The target is an isochorismatase family protein from Micrococcales, and the binder is a 67-residue minibinder.

Target sequence: MTMHLEAPAALIVVDLQSATLASPFASPADDVVDVAAALVDAFHAHESVVVFAASTGTPRGQNAYGSEPRVFLPDHRVLAPALDVRESDVIVERAALSAFAGTDLAETLHDDGVTTVVVVGVATSFGVESTVRSAYDLGFHVVVASDAVTDLRAESNTHALTAVFPAIARVASSGDIVEALGRD

Starting binder sequence: MTEEEREYAVEVALDAVDAFPADYADNGFDPEDFDLDDEEDADAFLDLFGESLERILEEYRERRRRR

Folding the sequences together gives this model.
Amino acid sequence: MTMHLEAPAALIVVDLQSATLASPFASPADDVVDVAAALVDAFHAHESVVVFAASTGTPRGQNAYGSEPRVFLPDHRVLAPALDVRESDVIVERAALSAFAGTDLAETLHDDGVTTVVVVGVATSFGVESTVRSAYDLGFHVVVASDAVTDLRAESNTHALTAVFPAIARVASSGDIVEALGRD
Amino acid sequence: MTEEEREYAVEVALDAVDAFPADYADNGFDPEDFDLDDEEDADAFLDLFGESLERILEEYRERRRRR
Repeated sequence: MTMHLEAPAALIVVDLQSATLASPFASPADDVVDVAAALVDAFHAHESVVVFAASTGTPRGQNAYGSEPRVFLPDHRVLAPALDVRESDVIVERAALSAFAGTDLAETLHDDGVTTVVVVGVATSFGVESTVRSAYDLGFHVVVASDAVTDLRAESNTHALTAVFPAIARVASSGDIVEALGRD
Repeated sequence: MTEEEREYAVEVALDAVDAFPADYADNGFDPEDFDLDDEEDADAFLDLFGESLERILEEYRERRRRR
């Protein structure tokens, strides 16, 4: 099967940071980080835009669990070292699920002429899904790397990848994405 | 583990719980079930997070050594 990424493409890496990576995910967080890092390397090699979204805390809205809003300490926002973040990469910080919420990311990507975004990170049904939904609403072609996302519950991850993302994005392996990026 | 390192690890674990609000209570990760001011209880809480948290703590140690 041959995948096409409409150029220019950007990679959005969601919340691969110290606080979130401590979570007891259904699949090993290190595997997600390793696959994300390989995608970062590929996008760097093709001089394509790489975005790192970091969570600074939780939104203020109430939820069913009565959670109190949190502001993460700076040491809890440290991106995984394996990601090889460069000075030229885009970094956005927000107290929200979506990488687009309260940030200038949409403007930044439009100014760079980006038409396609590839989304990776944690958690699949939280920041990843919210970011995918935002990008779709904003008119981007969206691709989710199925081997570069995970969730606290395996069934939440599976539901997003099989029932949600196909309706608003394409779901592909990181290997297929790298091949498609190389054809551009 | 030093007292400072334990305090850091506990705060990271609490942030992780709040980053993805879910049925932590049903899965045994509820911080309310632990006296986090007590060393043994804090260690028991942190053990639930496993190797992911240990790696995060080691990265913290490395940052502190880089001055």

Every structure and every change in binding described here is a computer prediction, and none of it has been measured.

## E11R and I56L

For the candidate with E to R at position 11 and I to L at position 56, which way does binding to the target move?

Result: Binding is predicted to deteriorate, so neither swap is kept. In the starting design, E11 on the binder's helix 1 forms a salt bridge with the target's R70, and I56 on helix 4 packs against the target's S18 and L21. With both swaps in place, the model finds no placement it trusts, so the new contacts can't be read. A likely contributor is charge: R11 would bring a positive side chain towards the positive R70. I to L is a much milder change, but the pair was tried together, so the blame can't be divided.

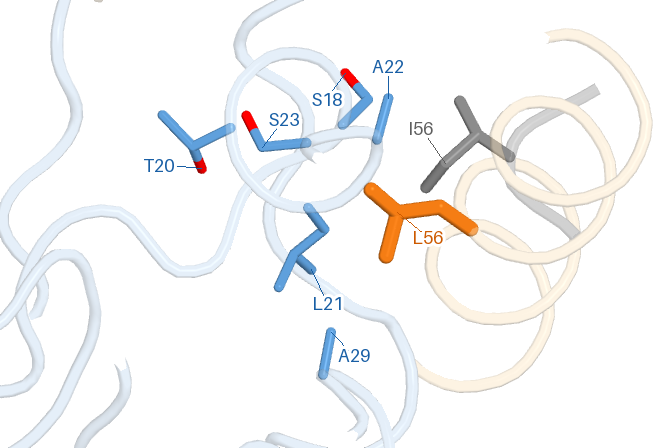
The I56L swap laid onto the earlier design's pose, with the old side chain in gray, the new one in orange and target residues including S18, L21 and A22 in blue. Here and below, any dashes link polar atoms that lie close in one sampled model; the description keeps to bonds found in a majority of the models.

## V12H and R63K

Is the candidate with V to H at position 12 and R to K at position 63 an improvement over the best design so far?

Result: No, it's a predicted step backward, and the starting design stands. V12, on helix 1, rests against the target's H76, while R63, near the end of helix 4, packs on the target's V78. The candidate has no reliable predicted pose, so what replaces those contacts is unknown. Histidine is more polar than valine, which may suit this packing spot less well. K63 keeps the positive charge but not arginine's shape, and its share of the loss can't be separated out.

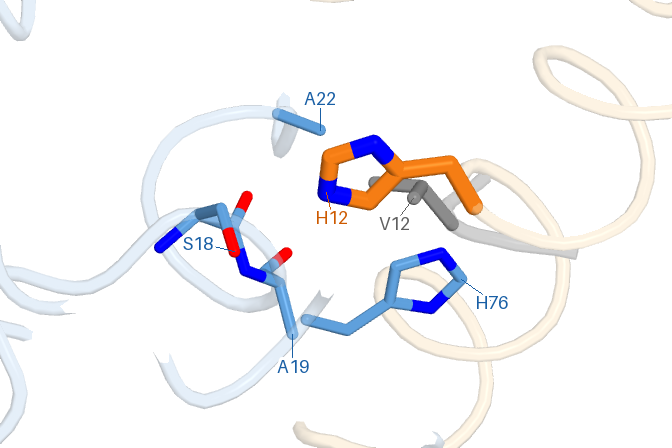
The V12H swap, drawn with the target's S18, A19, A22 and H76.

## A19M

In which direction does A to M at position 19 shift affinity for the target?

Result: Neither; affinity is predicted to stay about the same, and A19 remains. This helix 1 alanine makes only slight contact with the target's T20, T58, F72 and F126. The longer M19 packs properly against the target's T20, S55 and F72, but the binder's neighbouring F20 loses its contact with the target's S23. The gain and the loss may roughly cancel. More side chain is not automatically more binding.

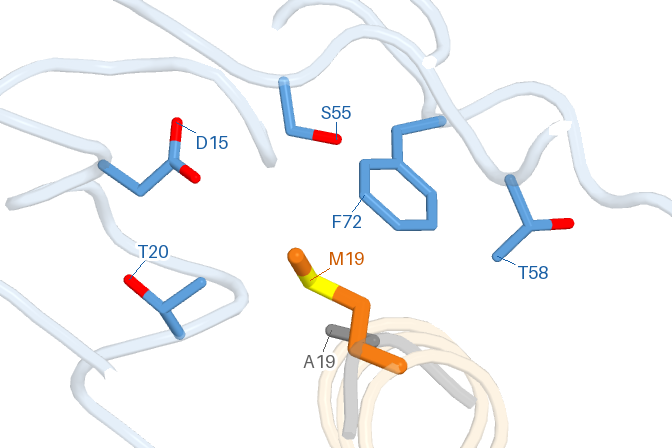
The A19M swap, drawn with target residues including T20, S55, T58 and F72.

## A16L, P21N, L53F and E59K

I'm sorry to bother you, but are A to L at position 16, P to N at position 21, L to F at position 53 and E to K at position 59 a favourable set of changes for binding the target?

Result: No, unfavourable by prediction, and none is carried forward. Before the swaps, A16 on helix 1 touches the target's S23, P21 at the start of helix 2 packs on the target's F126, and E59 on helix 4 packs on the target's P81. L53, also on helix 4, only grazes the target's A22. The model can't place the four-swap candidate with confidence. Bulk at 16 and 53, polarity at 21 and reversed charge at 59 all arrive together, so the cause stays open.

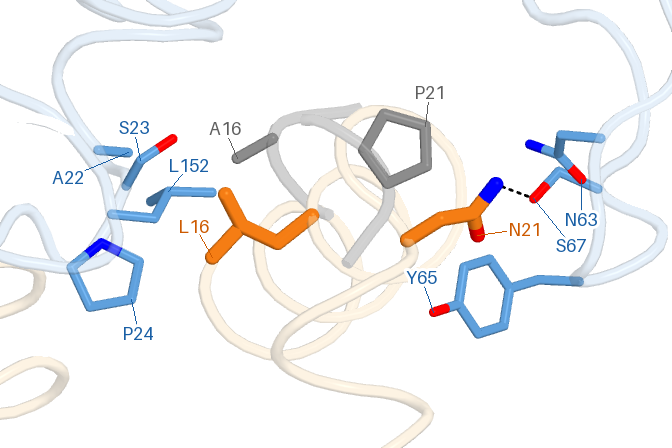
The P21N and A16L swaps, drawn with target residues including A22, S23, Y65 and L152.

## D15E

For the candidate with D to E at position 15, which way does binding to the target move?

Result: No directional change is predicted, and D15 stays. On helix 1, D15 forms a salt bridge with the target's R70, packs on its F72 and H76, and hydrogen-bonds to H76. E15 keeps the F72 and H76 contacts and the H76 hydrogen bond. It adds packing on the target's L73 and a hydrogen bond to that residue's backbone, but the salt bridge with R70 is gone. Both side chains are acidic, which may be why one stands in for the other so evenly. Contacts along helix 4 also shift, with some gained and some lost.

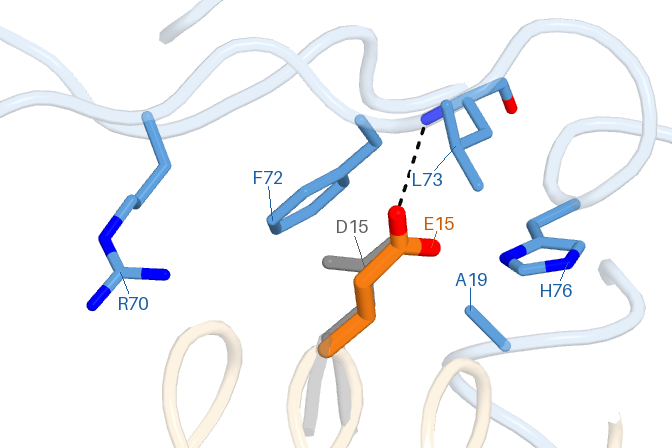
The D15E swap, drawn with target residues including R70, F72, L73 and H76.

## L14K, D15Q, P21R and Y24R

Is the candidate with L to K at position 14, D to Q at position 15, P to R at position 21 and Y to R at position 24 an improvement over the best design so far?

Result: No, it is predicted to be worse, and the starting design still leads. L14 on helix 1 has only a glancing contact with the target's R70. D15 holds R70 and H76, P21 packs on the target's F126, and Y24 on helix 2 packs on its P24 and L152. Once again there is no dependable pose afterwards. Q15 gives up the negative charge that faces R70, while the other three swaps add positive charge. That overall shift may hurt, though no single swap can be singled out.

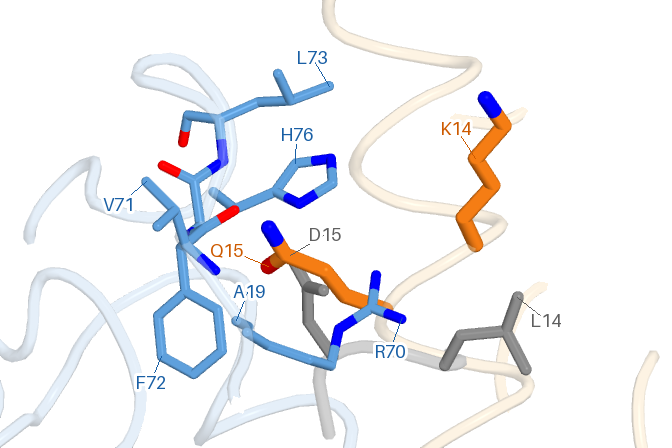
The D15Q and L14K swaps laid onto the earlier design's pose, with target residues including R70, F72 and H76.

## P21S

In which direction does P to S at position 21 shift affinity for the target?

Result: Downward; affinity is predicted to drop, and P21 is retained. This swap was made alone, so the loss belongs to it. P21 opens helix 2 and packs on the target's F126. The model has no firm pose for S21, so its contacts are unknown. Serine is smaller and more polar than proline, which probably makes it a poorer partner for an aromatic ring.

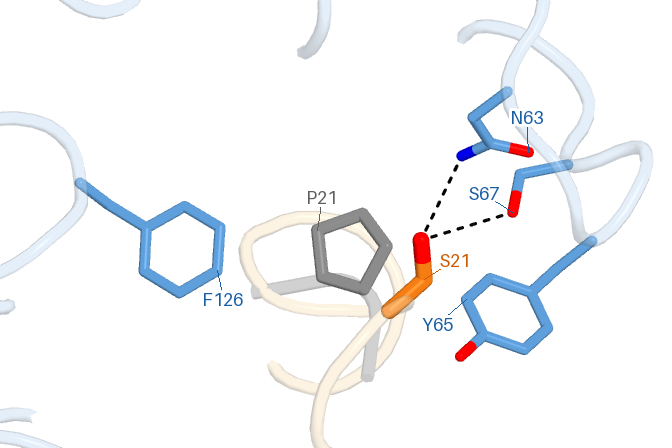
The P21S swap, drawn with the target's N63, Y65, S67 and F126.

## F20Y and I56Q

I'm sorry to bother you, but are F to Y at position 20 and I to Q at position 56 favourable changes for binding the target?

Result: Yes, favourable, and by a large predicted margin; both swaps join the best design so far. F20 sits in the loop before helix 2, among the target's T20, S23, F25, V122, A123, F126 and L152. Y20 keeps all of those contacts except V122, and hydrogen-bonds to the backbone of A123. Q56 still packs on the target's S18 and L21 and adds A22. Elsewhere, the binder's R63 gains a salt bridge with the target's D75. Tyrosine's added hydroxyl plausibly helps by giving a greasy pocket one polar link, but the two swaps weren't tested apart.

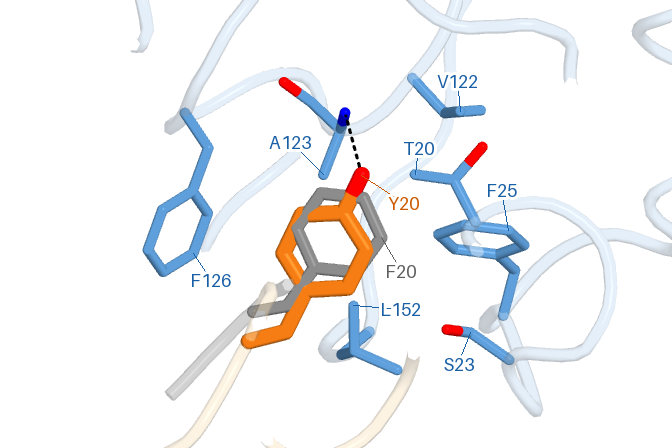
The F20Y swap, drawn with target residues including F25, A123, F126 and L152.

## E11T

For the candidate with E to T at position 11, which way does binding to the target move?

Result: Binding is predicted to improve, and T11 is carried forward. E11's salt bridge with the target's R70 disappears, and T11 hydrogen-bonds to the target's H76 instead. The binder's V12 also picks up the target's A19, and its F29 picks up the target's P24. Losing a salt bridge sounds costly, but the binder's D18 still pairs with R70, so the charge at position 11 may have been partly redundant.

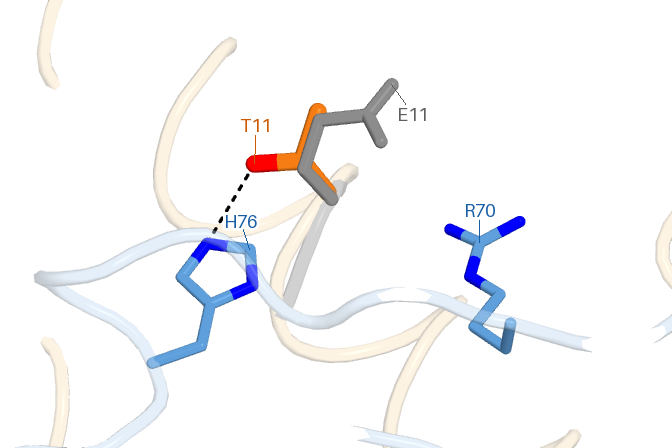
The E11T swap, drawn with the target's R70 and H76.

## D18A and F29L

Is the candidate with D to A at position 18 and F to L at position 29 an improvement over the best design so far?

Result: Yes, a predicted improvement, and both swaps are kept. D18, on helix 1, had packed on the target's R70 and formed a salt bridge with it; A18 only packs there. F29, in a loop, had touched the target's P24, and L29 has no lasting contact. On paper the interface loses more than it gains, so the contacts don't explain this result, and the pair can't be split.

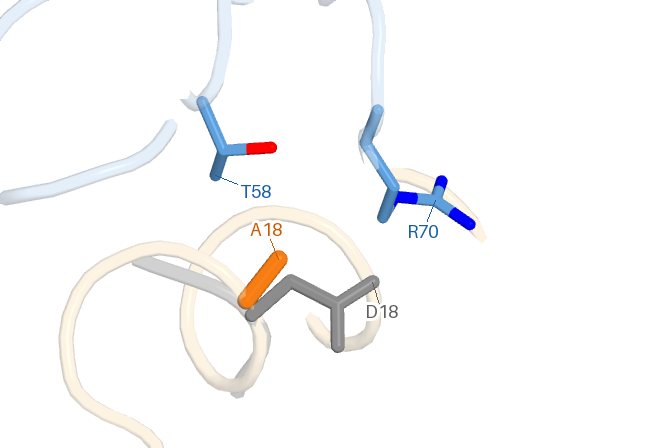
The D18A swap, drawn with the target's T58 and R70.

## V12L and A25R

In which direction do V to L at position 12 and A to R at position 25 shift affinity for the target?

Result: Neither direction; affinity is predicted to be about unchanged, so V12 and A25 stay for now. V12 packs on the target's A19 and H76, and the slightly larger L12 reaches S18 and A22 as well. On helix 2, however, A25 had packed on the target's Y65, and R25 finds nothing steady. Better packing at one position may be offset by the loss at the other.

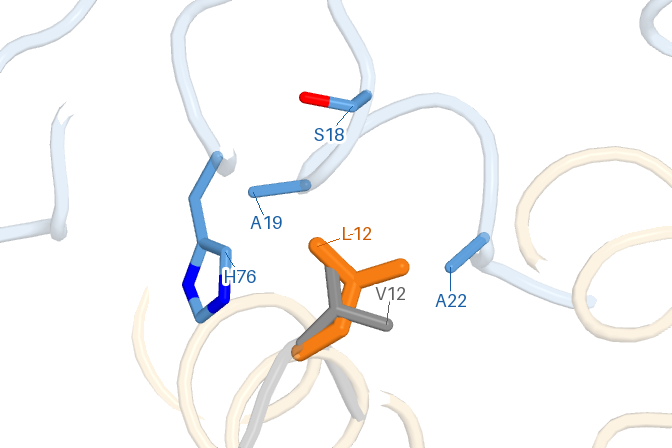
The V12L swap, drawn with the target's S18, A19, A22 and H76.

## D23P and Y24L

I'm sorry to bother you, but are D to P at position 23 and Y to L at position 24 favourable changes for binding the target?

Result: Yes, favourable by prediction, and both are carried forward. On helix 2, D23 packs on the target's L152 and R153 but sits close to the like-charged D151. P23 packs on the target's P24 and L152. Y24 had a hydrogen bond to the target's S23 and packed on S23, P24 and L152, while L24 makes no steady contact in this model. Relief from the repulsion between D23 and D151 may outweigh what Y24 gave up, though the swaps came as a pair.

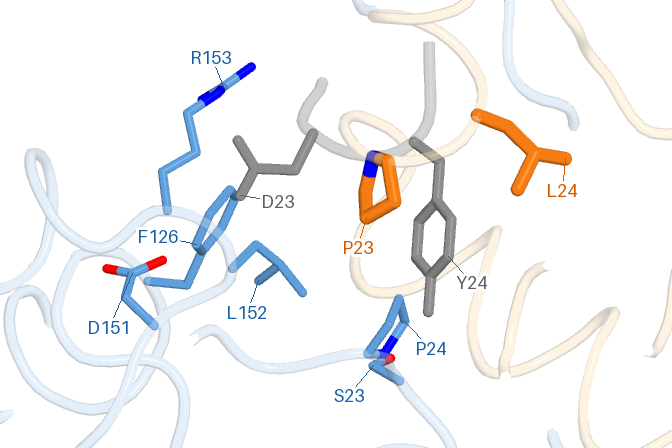
The D23P and Y24L swaps, drawn with target residues including P24, D151, L152 and R153.

## L14K and L48I

For the candidate with L to K at position 14 and L to I at position 48, which way does binding to the target move?

Result: No directional change is predicted, and both leucines stay. K14 grazes the target's R70 just as L14 did, and I48, on helix 3, grazes the target's P24 just as L48 did. Small contacts elsewhere come and go: the binder's D15 gains a hydrogen bond to the backbone of the target's L73, while its S52 loses one to the backbone of S23. Both positions probably lie too far out on the edge to matter much.

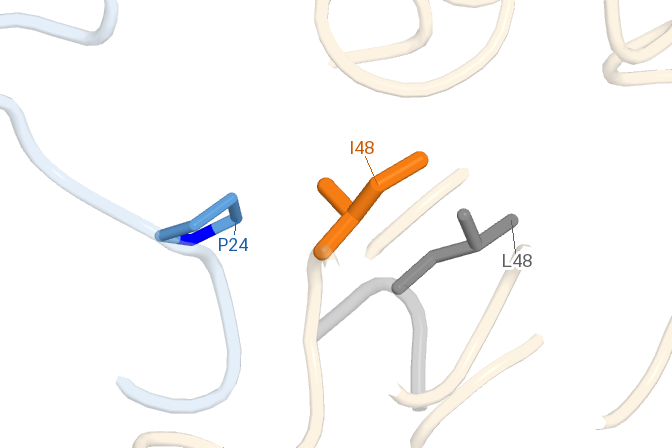
The L48I swap, drawn with the target's P24.

## A16N and A18L

Is the candidate with A to N at position 16 and A to L at position 18 an improvement over the best design so far?

Result: No, it's a predicted step backward, and both alanines remain. A16 packs on the target's A22. N16 does more: it packs on the target's A22 and S23, and hydrogen-bonds to S23 and to the backbone of A19. L18 packs on the target's R70, as A18 did. The only listed loss is the binder's P23 leaving the target's P24. These contacts don't account for the drop.

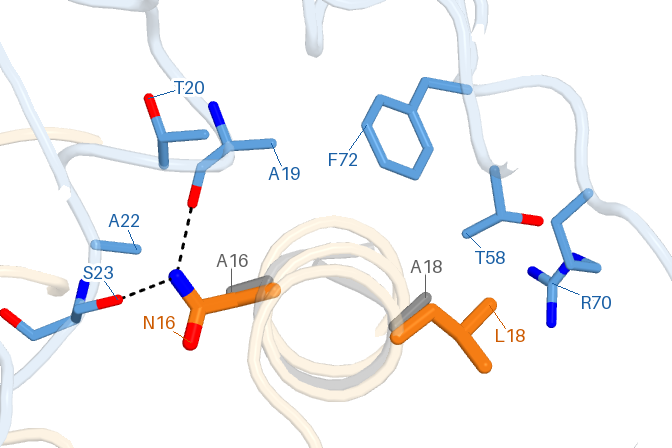
The A16N and A18L swaps, drawn with target residues including A19, A22, S23 and R70.

## V12L, A25R, D26E and F34Y

In which direction do V to L at position 12, A to R at position 25, D to E at position 26 and F to Y at position 34 shift affinity for the target?

Result: Upward; affinity is predicted to rise, and all four swaps are carried forward. L12 again packs on the target's S18, A19, A22 and H76. This time R25 keeps the contact with Y65. On helix 2, E26 preserves D26's salt bridge with the target's R153 and adds a hydrogen bond to Y65, perhaps because glutamate is longer. Position 34, in a loop, has no steady contact before or after. The first two swaps alone had been level, so the gain appears only with the larger set, and no one swap can claim it.

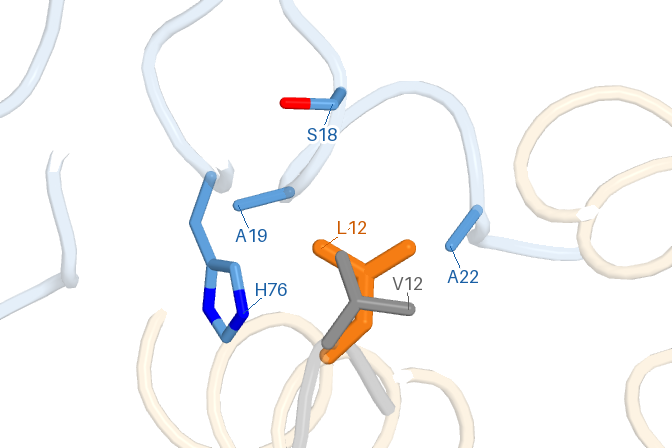
The V12L swap in the four-swap candidate, drawn with the target's S18, A19, A22 and H76.

## E3D and Y60W

I'm sorry to bother you, but are E to D at position 3 and Y to W at position 60 favourable changes for binding the target?

Result: Neutral, neither favourable nor harmful by prediction, and neither is adopted. Position 3, early in helix 1, has no steady contact either way. Y60, on helix 4, packs on the target's D75, and W60 hydrogen-bonds to it instead. Meanwhile the binder's Y8 stops packing on D75 and T11 loses its hydrogen bond to H76. The new bond may simply be paid for by those losses.

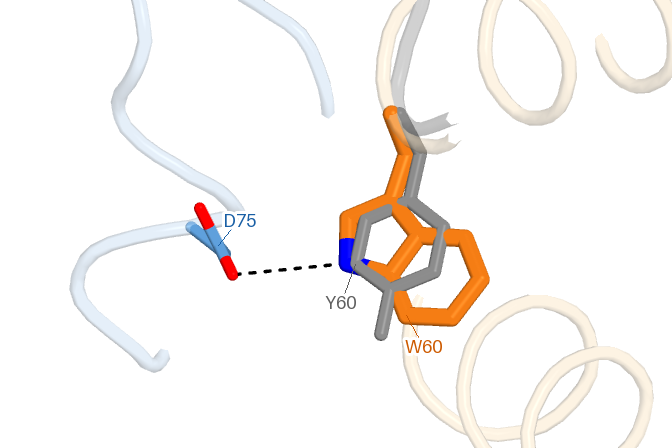
The Y60W swap, drawn with the target's D75.

## L12Q, Y20F, R25I and R55Q

For the candidate with L to Q at position 12, Y to F at position 20, R to I at position 25 and R to Q at position 55, which way does binding to the target move?

Result: Binding is predicted to deteriorate badly, and all four swaps are dropped. Q12 hydrogen-bonds to the backbone of the target's S18 and still packs on A22, but no longer packs on S18, A19 or H76. F20 keeps its ring contacts but loses the hydrogen bond to the backbone of A123. I25 still packs on Y65. On helix 4, R55's salt bridge with the target's D30 becomes a plain hydrogen bond. Lost packing, polarity and charge pairing may add up, but their shares are unknown.

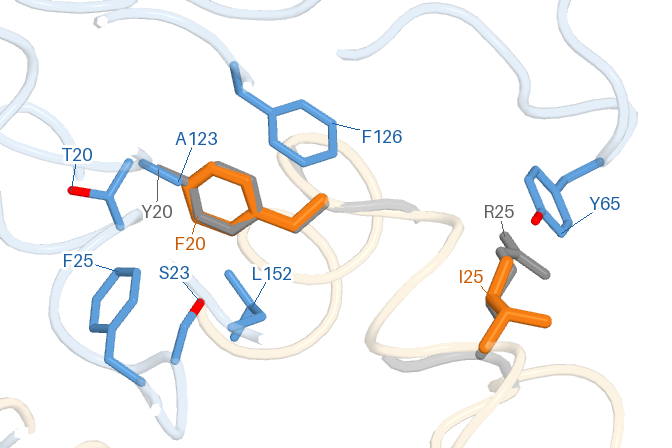
The Y20F and R25I swaps, drawn with target residues including F25, Y65, A123 and F126.

## The overall best

The best design overall is the candidate that brought in V12L, A25R, D26E and F34Y on top of F20Y, I56Q, E11T, D18A, F29L, D23P and Y24L. It is predicted to bind far better than the starting design.

Final binder sequence: MTEEEREYAVTLALDAVAAYPAPLRENGLDPEDYDLDDEEDADAFLDLFGESLERQLEEYRERRRRR

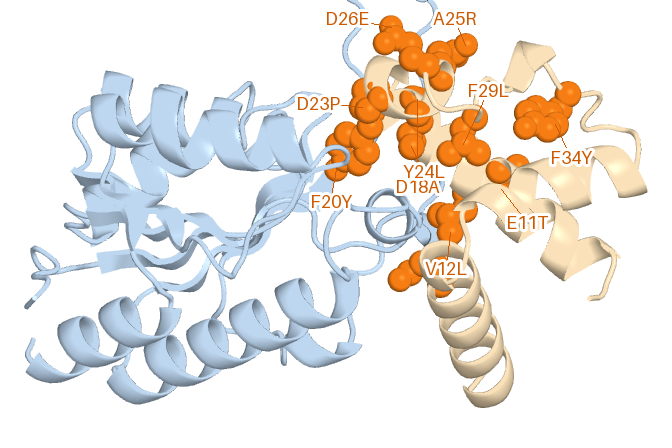
The whole final complex, with the target in pale blue, the binder in pale orange and the side chains that differ from the start as orange spheres.

## What this target wants from a binder

The predictions favor a tyrosine at position 20, where an aromatic ring fills the pocket around the target's F25, F126 and L152 and a hydroxyl can reach the backbone of A123. Its arrival and its removal both came alongside other swaps, so its exact worth is uncertain. Next door, proline at 21 is the safer choice: serine alone was predicted to hurt, and asparagine and arginine appeared only in losing sets.

On helix 1, they favor a greasy residue at 12, with histidine and glutamine both in losing sets, and an acid at 15 facing R70 and H76. Threonine at 11 has the clearest support, having improved the prediction by itself. Alanine looks best left alone at 16 and 18, while added bulk at 19 brought nothing.

On helix 2, proline at 23 avoids setting a negative charge beside D151, and glutamate at 26 pairs with R153. On helix 4, glutamine suits 56, and arginines at 55 and 63 pair with D30 and D75. That support is tentative, since those positions changed only in company.

What to avoid, on these predictions, is positive charge near R70, polar residues at 12 and 21, and judging a swap by contacts alone: some candidates lost contacts and improved, and one gained them and got worse.